# Fitting a nanobody to a clostridial nitroreductase

This site on a Clostridium nitroreductase poses a mixed chemical problem. Its helices expose tyrosines and aliphatic side chains among charged groups, and a neighbouring loop adds more charge. A binder has to cover greasy surface while leaving polar groups with partners or water.

The target, possibly one domain of the protein: MAKEEYKRMKDKVEVVLKNYPYYLIALENPEKIEDDYKRIVNAINYVYERLDTTSKRIVDMLYYRDDWEARDIQKELMIDKNKFYDKKKKALDKFIIVLDNIC

The starting nanobody: QVQLVETGGGLVQAGGSLRLSCATSGFTLDNTLGGWYRQAPGKERELVASIFYNKGINYADSVKGRFTISRDNAKNTISLEMNSLKPDDTAVYYCNIRRLFYGFEQNWGQGTQVTVSS

This is the structural model for those sequences.
């Protein structure tokens, strides 16, 4: 994947991850026959469940918990910058793989 | 055994205030999307407010500026402070909790009646 295309897909996936709680709310309206939301939620659940504990906490703090910047996450998890960005990239790459066919 | 119990409903005059509380048991509020919904007679149930940690707060347009949702993880409660109540706010109010990442499971309380008189 070219560098520019990877960045575009990563940015798209990050938007999808941030919207995950709202996809859950939308799915309780059965008149919304939006199959993509169900597929998106299933894909996110599949990847998240297979992440290690540190990667789950990084994902939680980046996308689902308030007021966490990358530096503060590194301090809280007691990991250095290199380990933080390595785990973030590996997690995002997994999300990109499962969401590429949907988004 | 997951249970949600709403309290704080009642009869109030227009312009008044109520505070609803949702006590949860059987799981913690970590990684949960909490919400308050309402259903008036003859109408479909609608989202009133949702909360996801401290900044993921969303309100229905009809209640913005009047209602405040909050959560207390230590007490396992989600609350709805309702101010400037109108007769149109009359409904049964339901608490809802969803755990993220673990399927489509959601949990509902039995509801508490809020009646706003003219």
């Amino acid at each position: 994947m070219a560098k520019e295309e990877y960045k575009r897909m990563k940015d798209k996936v990050e938007v999808v991850l941030k919207n995950y709680p709202y996809y859950l709310i939308a799915l309780e309206n059965p008149e919304k026959i939006e199959d993509d939301y169900k597929r998106i939620v299933n894909a996110i659940n599949y990847v998240y469940e297979r992440l290690d504990t540190t990667s789950k906490r990084i994902v939680d703090m980046l996308y689902y918990r308030d007021d966490w910047e990358a530096r503060d996450i590194q301090k809280e998890l007691m990991i250095d910058k290199n380990k933080f960005y390595d785990k973030k990239k590996k997690a995002l790459d997994k999300f990109i793989i499962v969401l590429d066919n949907i988004c | 055994q997951v249970q949600l119990v709403e309290t704080g409903g009642g009869l109030v005059q227009a312009g008044g205030s109520l505070r609803l509380s949702c006590a949860t048991s059987g799981f913690t509020l970590d990684n949960t999307l909490g919400g308050w919904y309402r259903q008036a007679p003859g109408k479909e149930r609608e989202l009133v407010a949702s909360i996801f940690y401290n900044k993921g707060i969303n309100y229905a347009d009809s209640v913005k500026g009047r209602f405040t949702i909050s959560r207390d993880n230590a007490k396992n409660t989600i609350s709805l402070e309702m101010n400037s109540l109108k007769p149109d706010d009359t409904a049964v109010y339901y608490c809802n909790i969803r755990r993220l990442f673990y399927g489509f499971e959601q949990n509902w309380g039995q509801g508490t009646q809020v009646t706003v008189s003219s």

All structures and effects on binding here are a model's predictions, not measurements. Numbering runs sequentially along each chain, without an antibody scheme. Each mutant is built on and compared with the reference, the best design up to that point.

## CDR2 and CDR3 across the site

Does F52Y/K55R/R98L/F101S push predicted affinity up or down? The binder's F52 lies against target P21 and Y64, K55 against D66, and R98 against L24 while pairing with E28. Its F101 nestles among target Y20, I44, Y48 and Y64.

Down, by a long way. The model cannot place this mutant reliably. Losing the ring at 101 is a plausible cause, but the replacements cannot be separated.

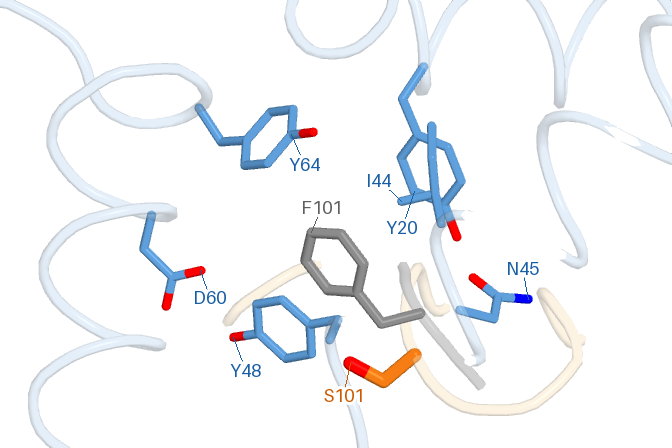
F101S, laid onto the earlier design's pose near target Y20, I44, Y48 and Y64, with the old side chain gray, the new one orange and target residues blue. The close-ups each come from a single predicted structure, whose polar contacts are dashed; the text follows the consensus of the predictions, so the two can differ.

Does R98W/Q106R damage modelled binding? The binder's R98 makes a salt bridge to target E28 and a hydrogen bond to the L24 backbone, while Q106 only grazes E28.

It does; predicted binding suffers, and no trustworthy pose emerges. A bulky, uncharged tryptophan may fit poorly beside that glutamate.

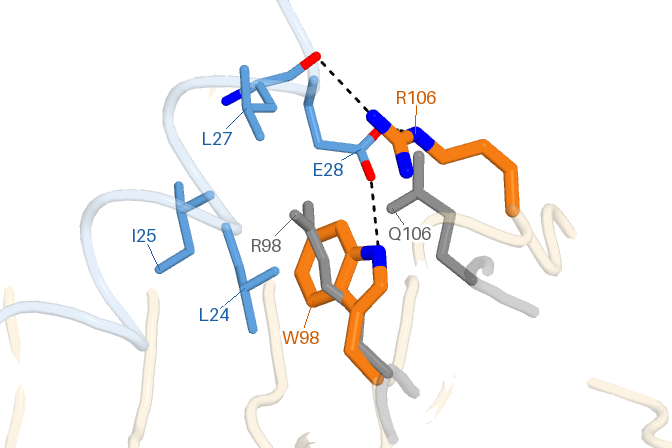
R98W and Q106R beside target L24, I25, L27 and E28.

Is Y53S/F101H expected to out-bind the reference? The binder's Y53 rests on target Y64 and R65, hydrogen-bonding to the latter, and F101 sits in the tyrosine cluster.

Yes, by a wide predicted margin, and it becomes the reference. S53 hydrogen-bonds to target D66. H101 gives up target I44 but keeps the tyrosine contacts and the backbone hydrogen bond to Y20. Binder L33 and F52 also reach target L24 and Y22, respectively, so the smaller side chains may together allow closer seating.

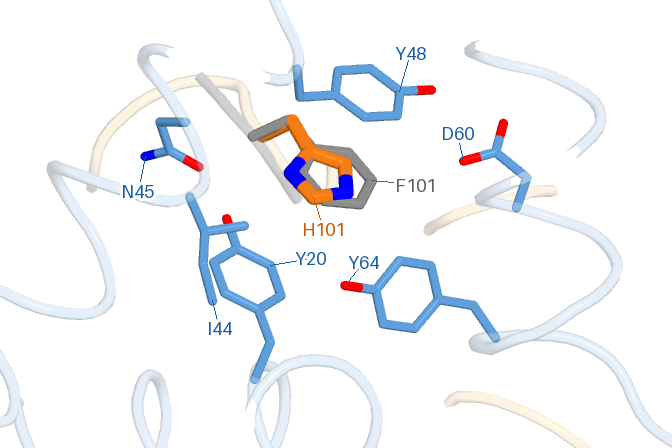
F101H among target Y20, I44, Y48 and Y64.

## CDR1 and the surface beneath it

What's the verdict on D30G/N31L? The binder's D30 brushes target R65, and N31 hydrogen-bonds to target D60.

Unfavorable, with weaker predicted binding. L31 still touches D60 but cannot hydrogen-bond to it, and binder F52 loses target Y64. Leucine is probably a poor neighbour for a carboxylate, though the flexible glycine may contribute.

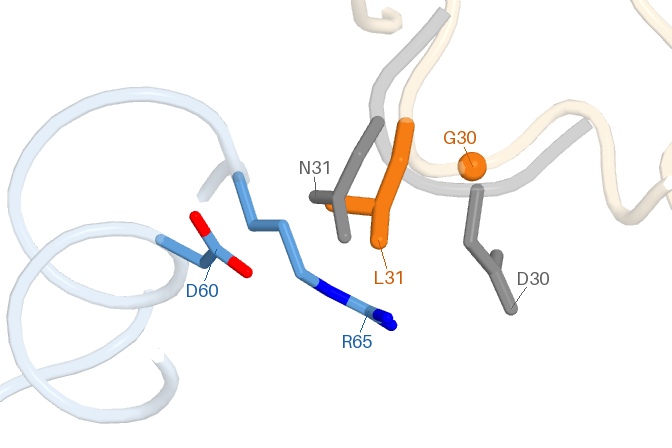
N31L and D30G near target D60 and R65.

Is it fair to claim that L33R/F104L is predicted to bind better than the reference? The binder's L33 covers target L24 and I25, and F104 meets target L27, K38, V41 and N42.

No; it is predicted to bind far worse, with no dependable pose. Forcing a charge onto the greasy L24 and I25 patch seems the likeliest problem.

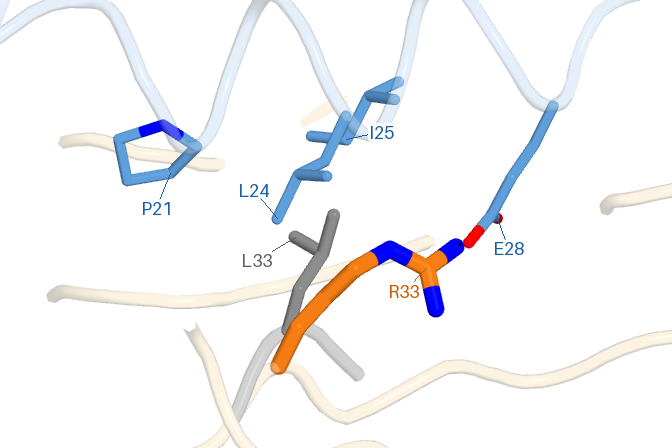
L33R by target P21, L24, I25 and E28.

Which way does N31R move computed affinity? The binder's N31 both touches and hydrogen-bonds to target D60.

Down, the model predicts. R31 forms a salt bridge with D60 but also comes close to target R65. Repulsion between the arginines may outweigh the new pairing.

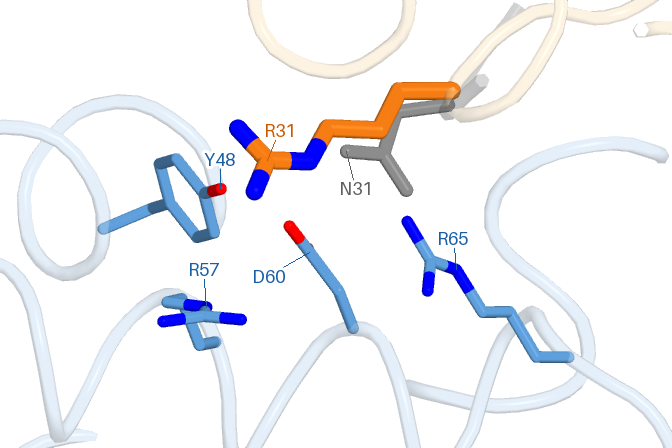
R31 in the N31R mutant near target R57, D60 and R65.

## Around the CDR2 face

Is F52N/G103R harmful to modelled binding? The binder's F52 spans target P21, Y22 and Y64, while G103 scarcely meets target L24 and N45.

It is; predicted binding drops sharply. N52 retains only P21, and R103 merely skims target N42 and N45. Despite a few gains elsewhere, binder Y37, R98 and F104 also shed contacts. Asparagine probably covers too little of the ring-rich surface, though the arginine may share the blame.

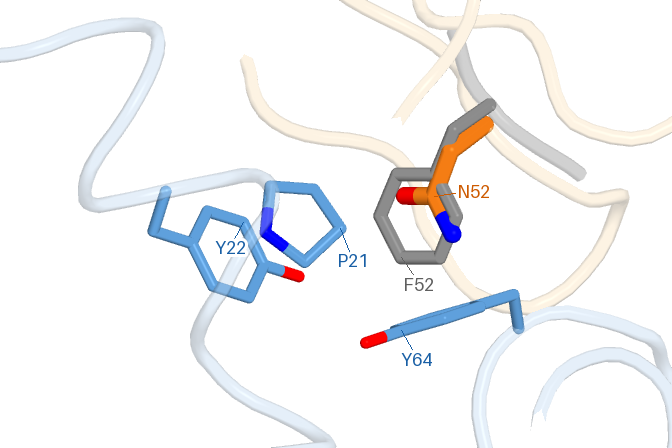
F52N against target P21, Y22 and Y64.

Can S50I/F52K/N54T/K55R beat the reference? The binder's S50 grazes target I25, and F52 covers P21, Y22 and Y64. Binder N54 and K55 make backbone hydrogen bonds to target D66, and K55 pairs with D67.

No, it falls far short in the prediction and finds no convincing placement. Losing the ring at 52 again is suggestive, but any of these replacements could contribute.

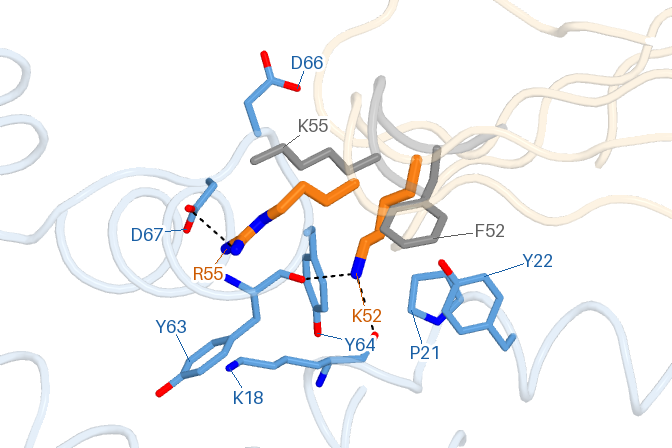
F52K and K55R near target P21, Y22, Y64, D66 and D67.

How should we judge F52Y/H101G? The binder's F52 lies on target P21, Y22 and Y64, and H101 among target Y20, Y48 and Y64.

Very unfavorably: modelled binding is much weaker and the pose uncertain. Glycine presumably leaves the tyrosine cluster unfilled. F52Y has appeared only alongside a small residue at 101, so its own effect is unknown.

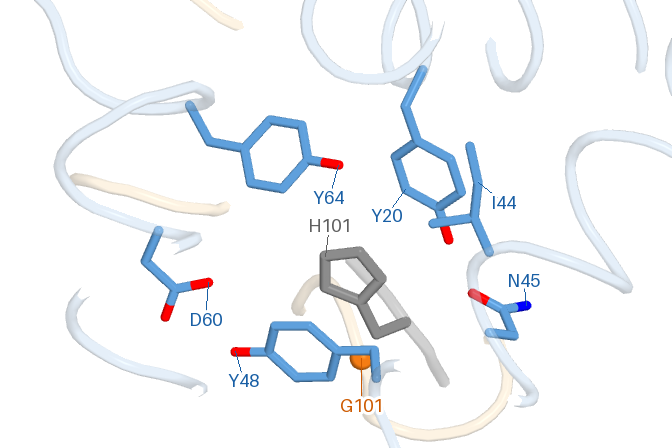
H101G amid target Y20, I44, Y48 and Y64.

Binder N58 has no lasting contact with the target. Suppose someone claims that N58F improves predicted binding: agree or disagree?

Agree; it is predicted to bind better and is carried forward. F58 settles on target I25, which binder S50 now also touches. Binder H101 and Q106 gain hydrogen bonds to target Y64 and E28, while F52 loses Y64 and R98 loses L24. This lone replacement earns the credit, probably by burying more of the isoleucine.

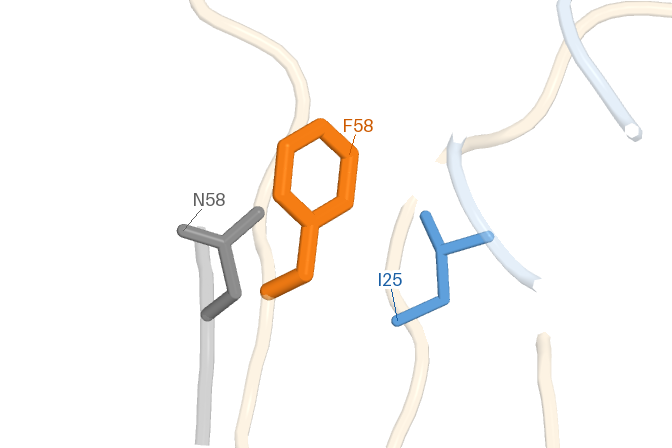
N58F next to target I25.

Does D30S/N54K/I57L/Q106R move predicted affinity up or down? The binder's D30 and I57 lightly touch target R65 and Y22, respectively. Its N54 backbone bonds to target D66, and Q106 hydrogen-bonds to target E28.

It raises predicted affinity, and this mutant becomes the reference. R106 makes a salt bridge with E28, while the other replacements keep their predecessors' contacts. Binder H101 gains a hydrogen bond to target N45, and F104 leaves V41. Added positive charge may suit the nearby acids, though no replacement is isolated. The result also hints that R98W caused the earlier loss involving Q106R.

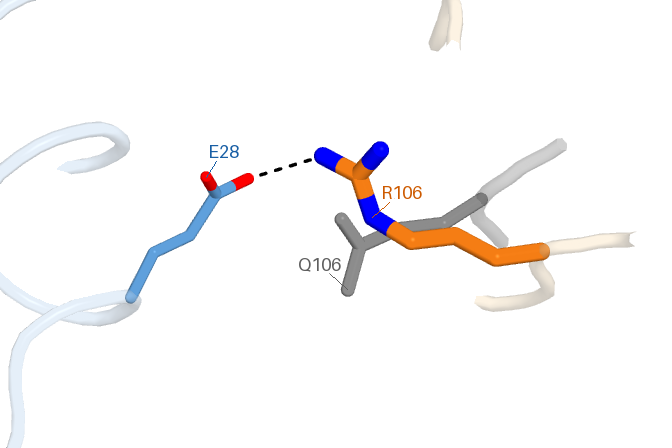
Q106R beside target E28.

## CDR3 and the tyrosine cluster

Does R98L/H101F/Y102S/F104G weaken computed binding? The binder's R98 touches target L24 and pairs with E28, and H101 sits among the tyrosines, hydrogen-bonding to N45 and Y64. Binder Y102 leans on target Y48 and bonds to K56, while F104 has no persistent partner.

It doesn't; predicted binding is about stable, and the reference stays. L98 keeps L24, F101 reaches target I44 as well as the tyrosines, S102 makes only glancing contact, and G104 has no steady partner. Nonpolar packing may offset the lost polar bonds, with R106 still available to E28.

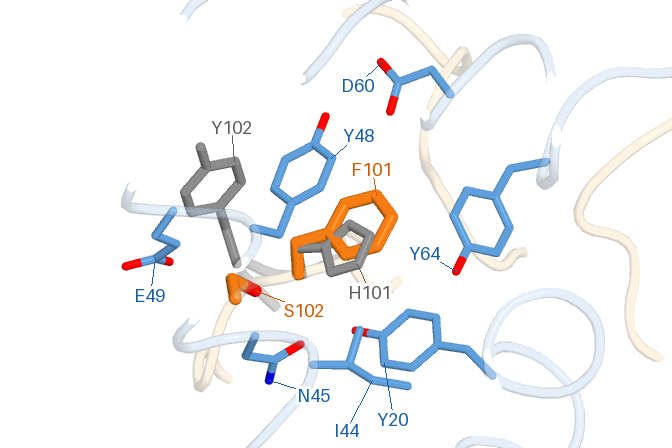
H101F and Y102S near target Y20, I44, N45, Y48 and Y64.

Can H101Y/Y102T outdo the reference? The binder's H101 occupies the tyrosine cluster, and Y102 engages target Y48 and K56.

No, it is predicted to fall short. Y101 packs much as phenylalanine does and adds a hydrogen bond to target D60, while T102 has no stable contact. Since the mutant with F101 and S102 ties, the contacts do not readily explain this loss.

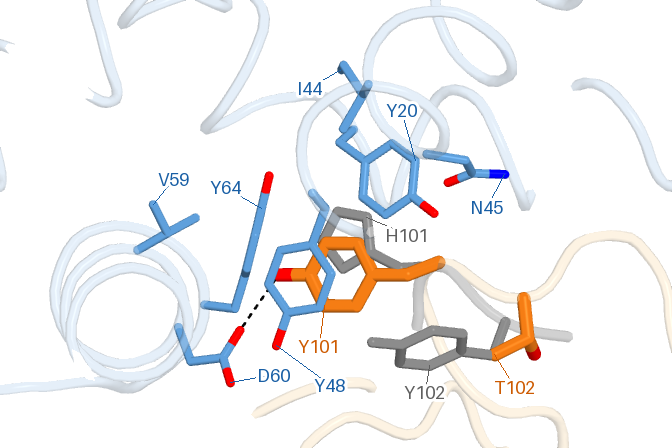
H101Y and Y102T near target Y20, I44, Y48, D60 and Y64.

What's the call on L33G/L100F? The binder's L33 covers target L24 and I25, and L100 rests on target Y20 and Y64.

Strongly unfavorable for predicted binding. G33 loses its hold on the target, and F100 trades Y20 for P21. Binder N31 loses its hydrogen bonds, K55 loses its salt bridge, and R71 approaches target R65. Removing the leucine at 33 may unseat the whole interface.

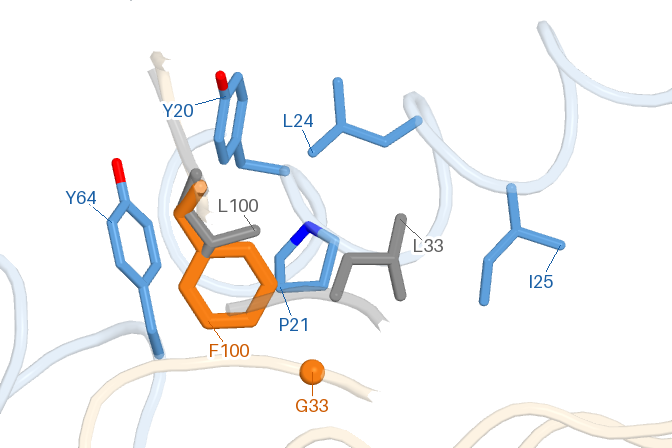
L100F and L33G by target Y20, P21, L24, I25 and Y64.

Would you agree that F52W/L100F is expected to be a better binder? The binder's F52 sits on target P21 and Y22, and L100 on target Y20 and Y64.

Disagree; it is predicted to be about equal, so the reference stands. W52 adds target I25, and F100 adds P21 and L24, without a net benefit. Larger rings seem to be tolerated, which points to L33G as the main trouble in the previous mutant.

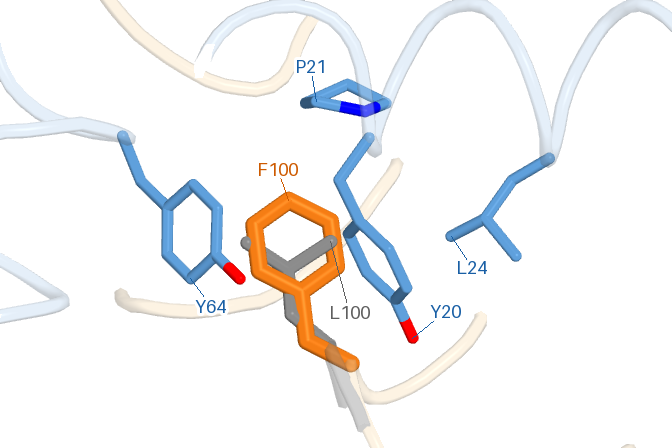
L100F against target Y20, P21, L24 and Y64.

Does L100D/Y102F send modelled affinity up or down? The binder's L100 contacts target Y20 and Y64, while Y102 lies on target Y48 and hydrogen-bonds to K56.

Steeply down in the prediction, with no credible pose. F102 lacks the hydroxyl for K56, but an earlier mutant loses that bond and ties. A carboxylate buried among aromatic rings at 100 is the likelier cause.

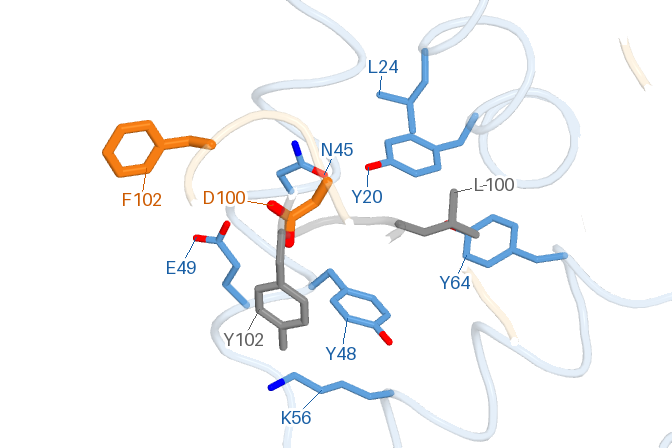
L100D and Y102F, laid onto the earlier design's pose near target Y20, Y48, K56 and Y64.

## What this surface asks of a binder

The best design carries D30S/Y53S/N54K/I57L/N58F/F101H/Q106R. It has a confidently modelled interface and is predicted to bind far better than the start.

Its sequence: QVQLVETGGGLVQAGGSLRLSCATSGFTLSNTLGGWYRQAPGKERELVASIFSKKGLFYADSVKGRFTISRDNAKNTISLEMNSLKPDDTAVYYCNIRRLHYGFERNWGQGTQVTVSS

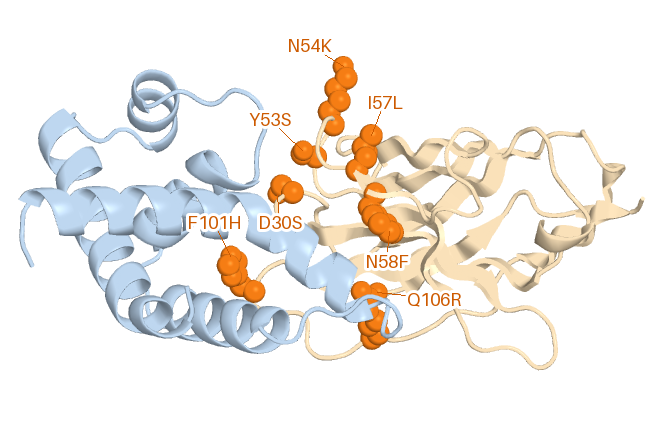
The whole final complex, with the target pale blue, the binder pale orange and side chains that differ from the start as orange spheres.

The predictions favor a nonpolar centre: binder L33 over target L24 and I25, F58 on I25, phenylalanine or tryptophan at 52 over P21 and Y22, and leucine or phenylalanine at 100 against Y20 and Y64. Binder position 101 appears to need a ring among target Y20, Y48 and Y64, with histidine or phenylalanine in the best-performing combinations.

Around the rim, they favor polar partners: binder N31 for target D60 and R65, S53 for D66, K55 for D67, and arginine near E28. The side chains at binder 98, 102 and 104 look more negotiable, at least when changed together with H101F.

The predictions argue against charge at binder 33, 52 or 100, against stripping 33 or 101 down to a tiny residue, and against leucine or arginine at 31. Apart from N31R, these warnings rest on combined replacements and remain inferences.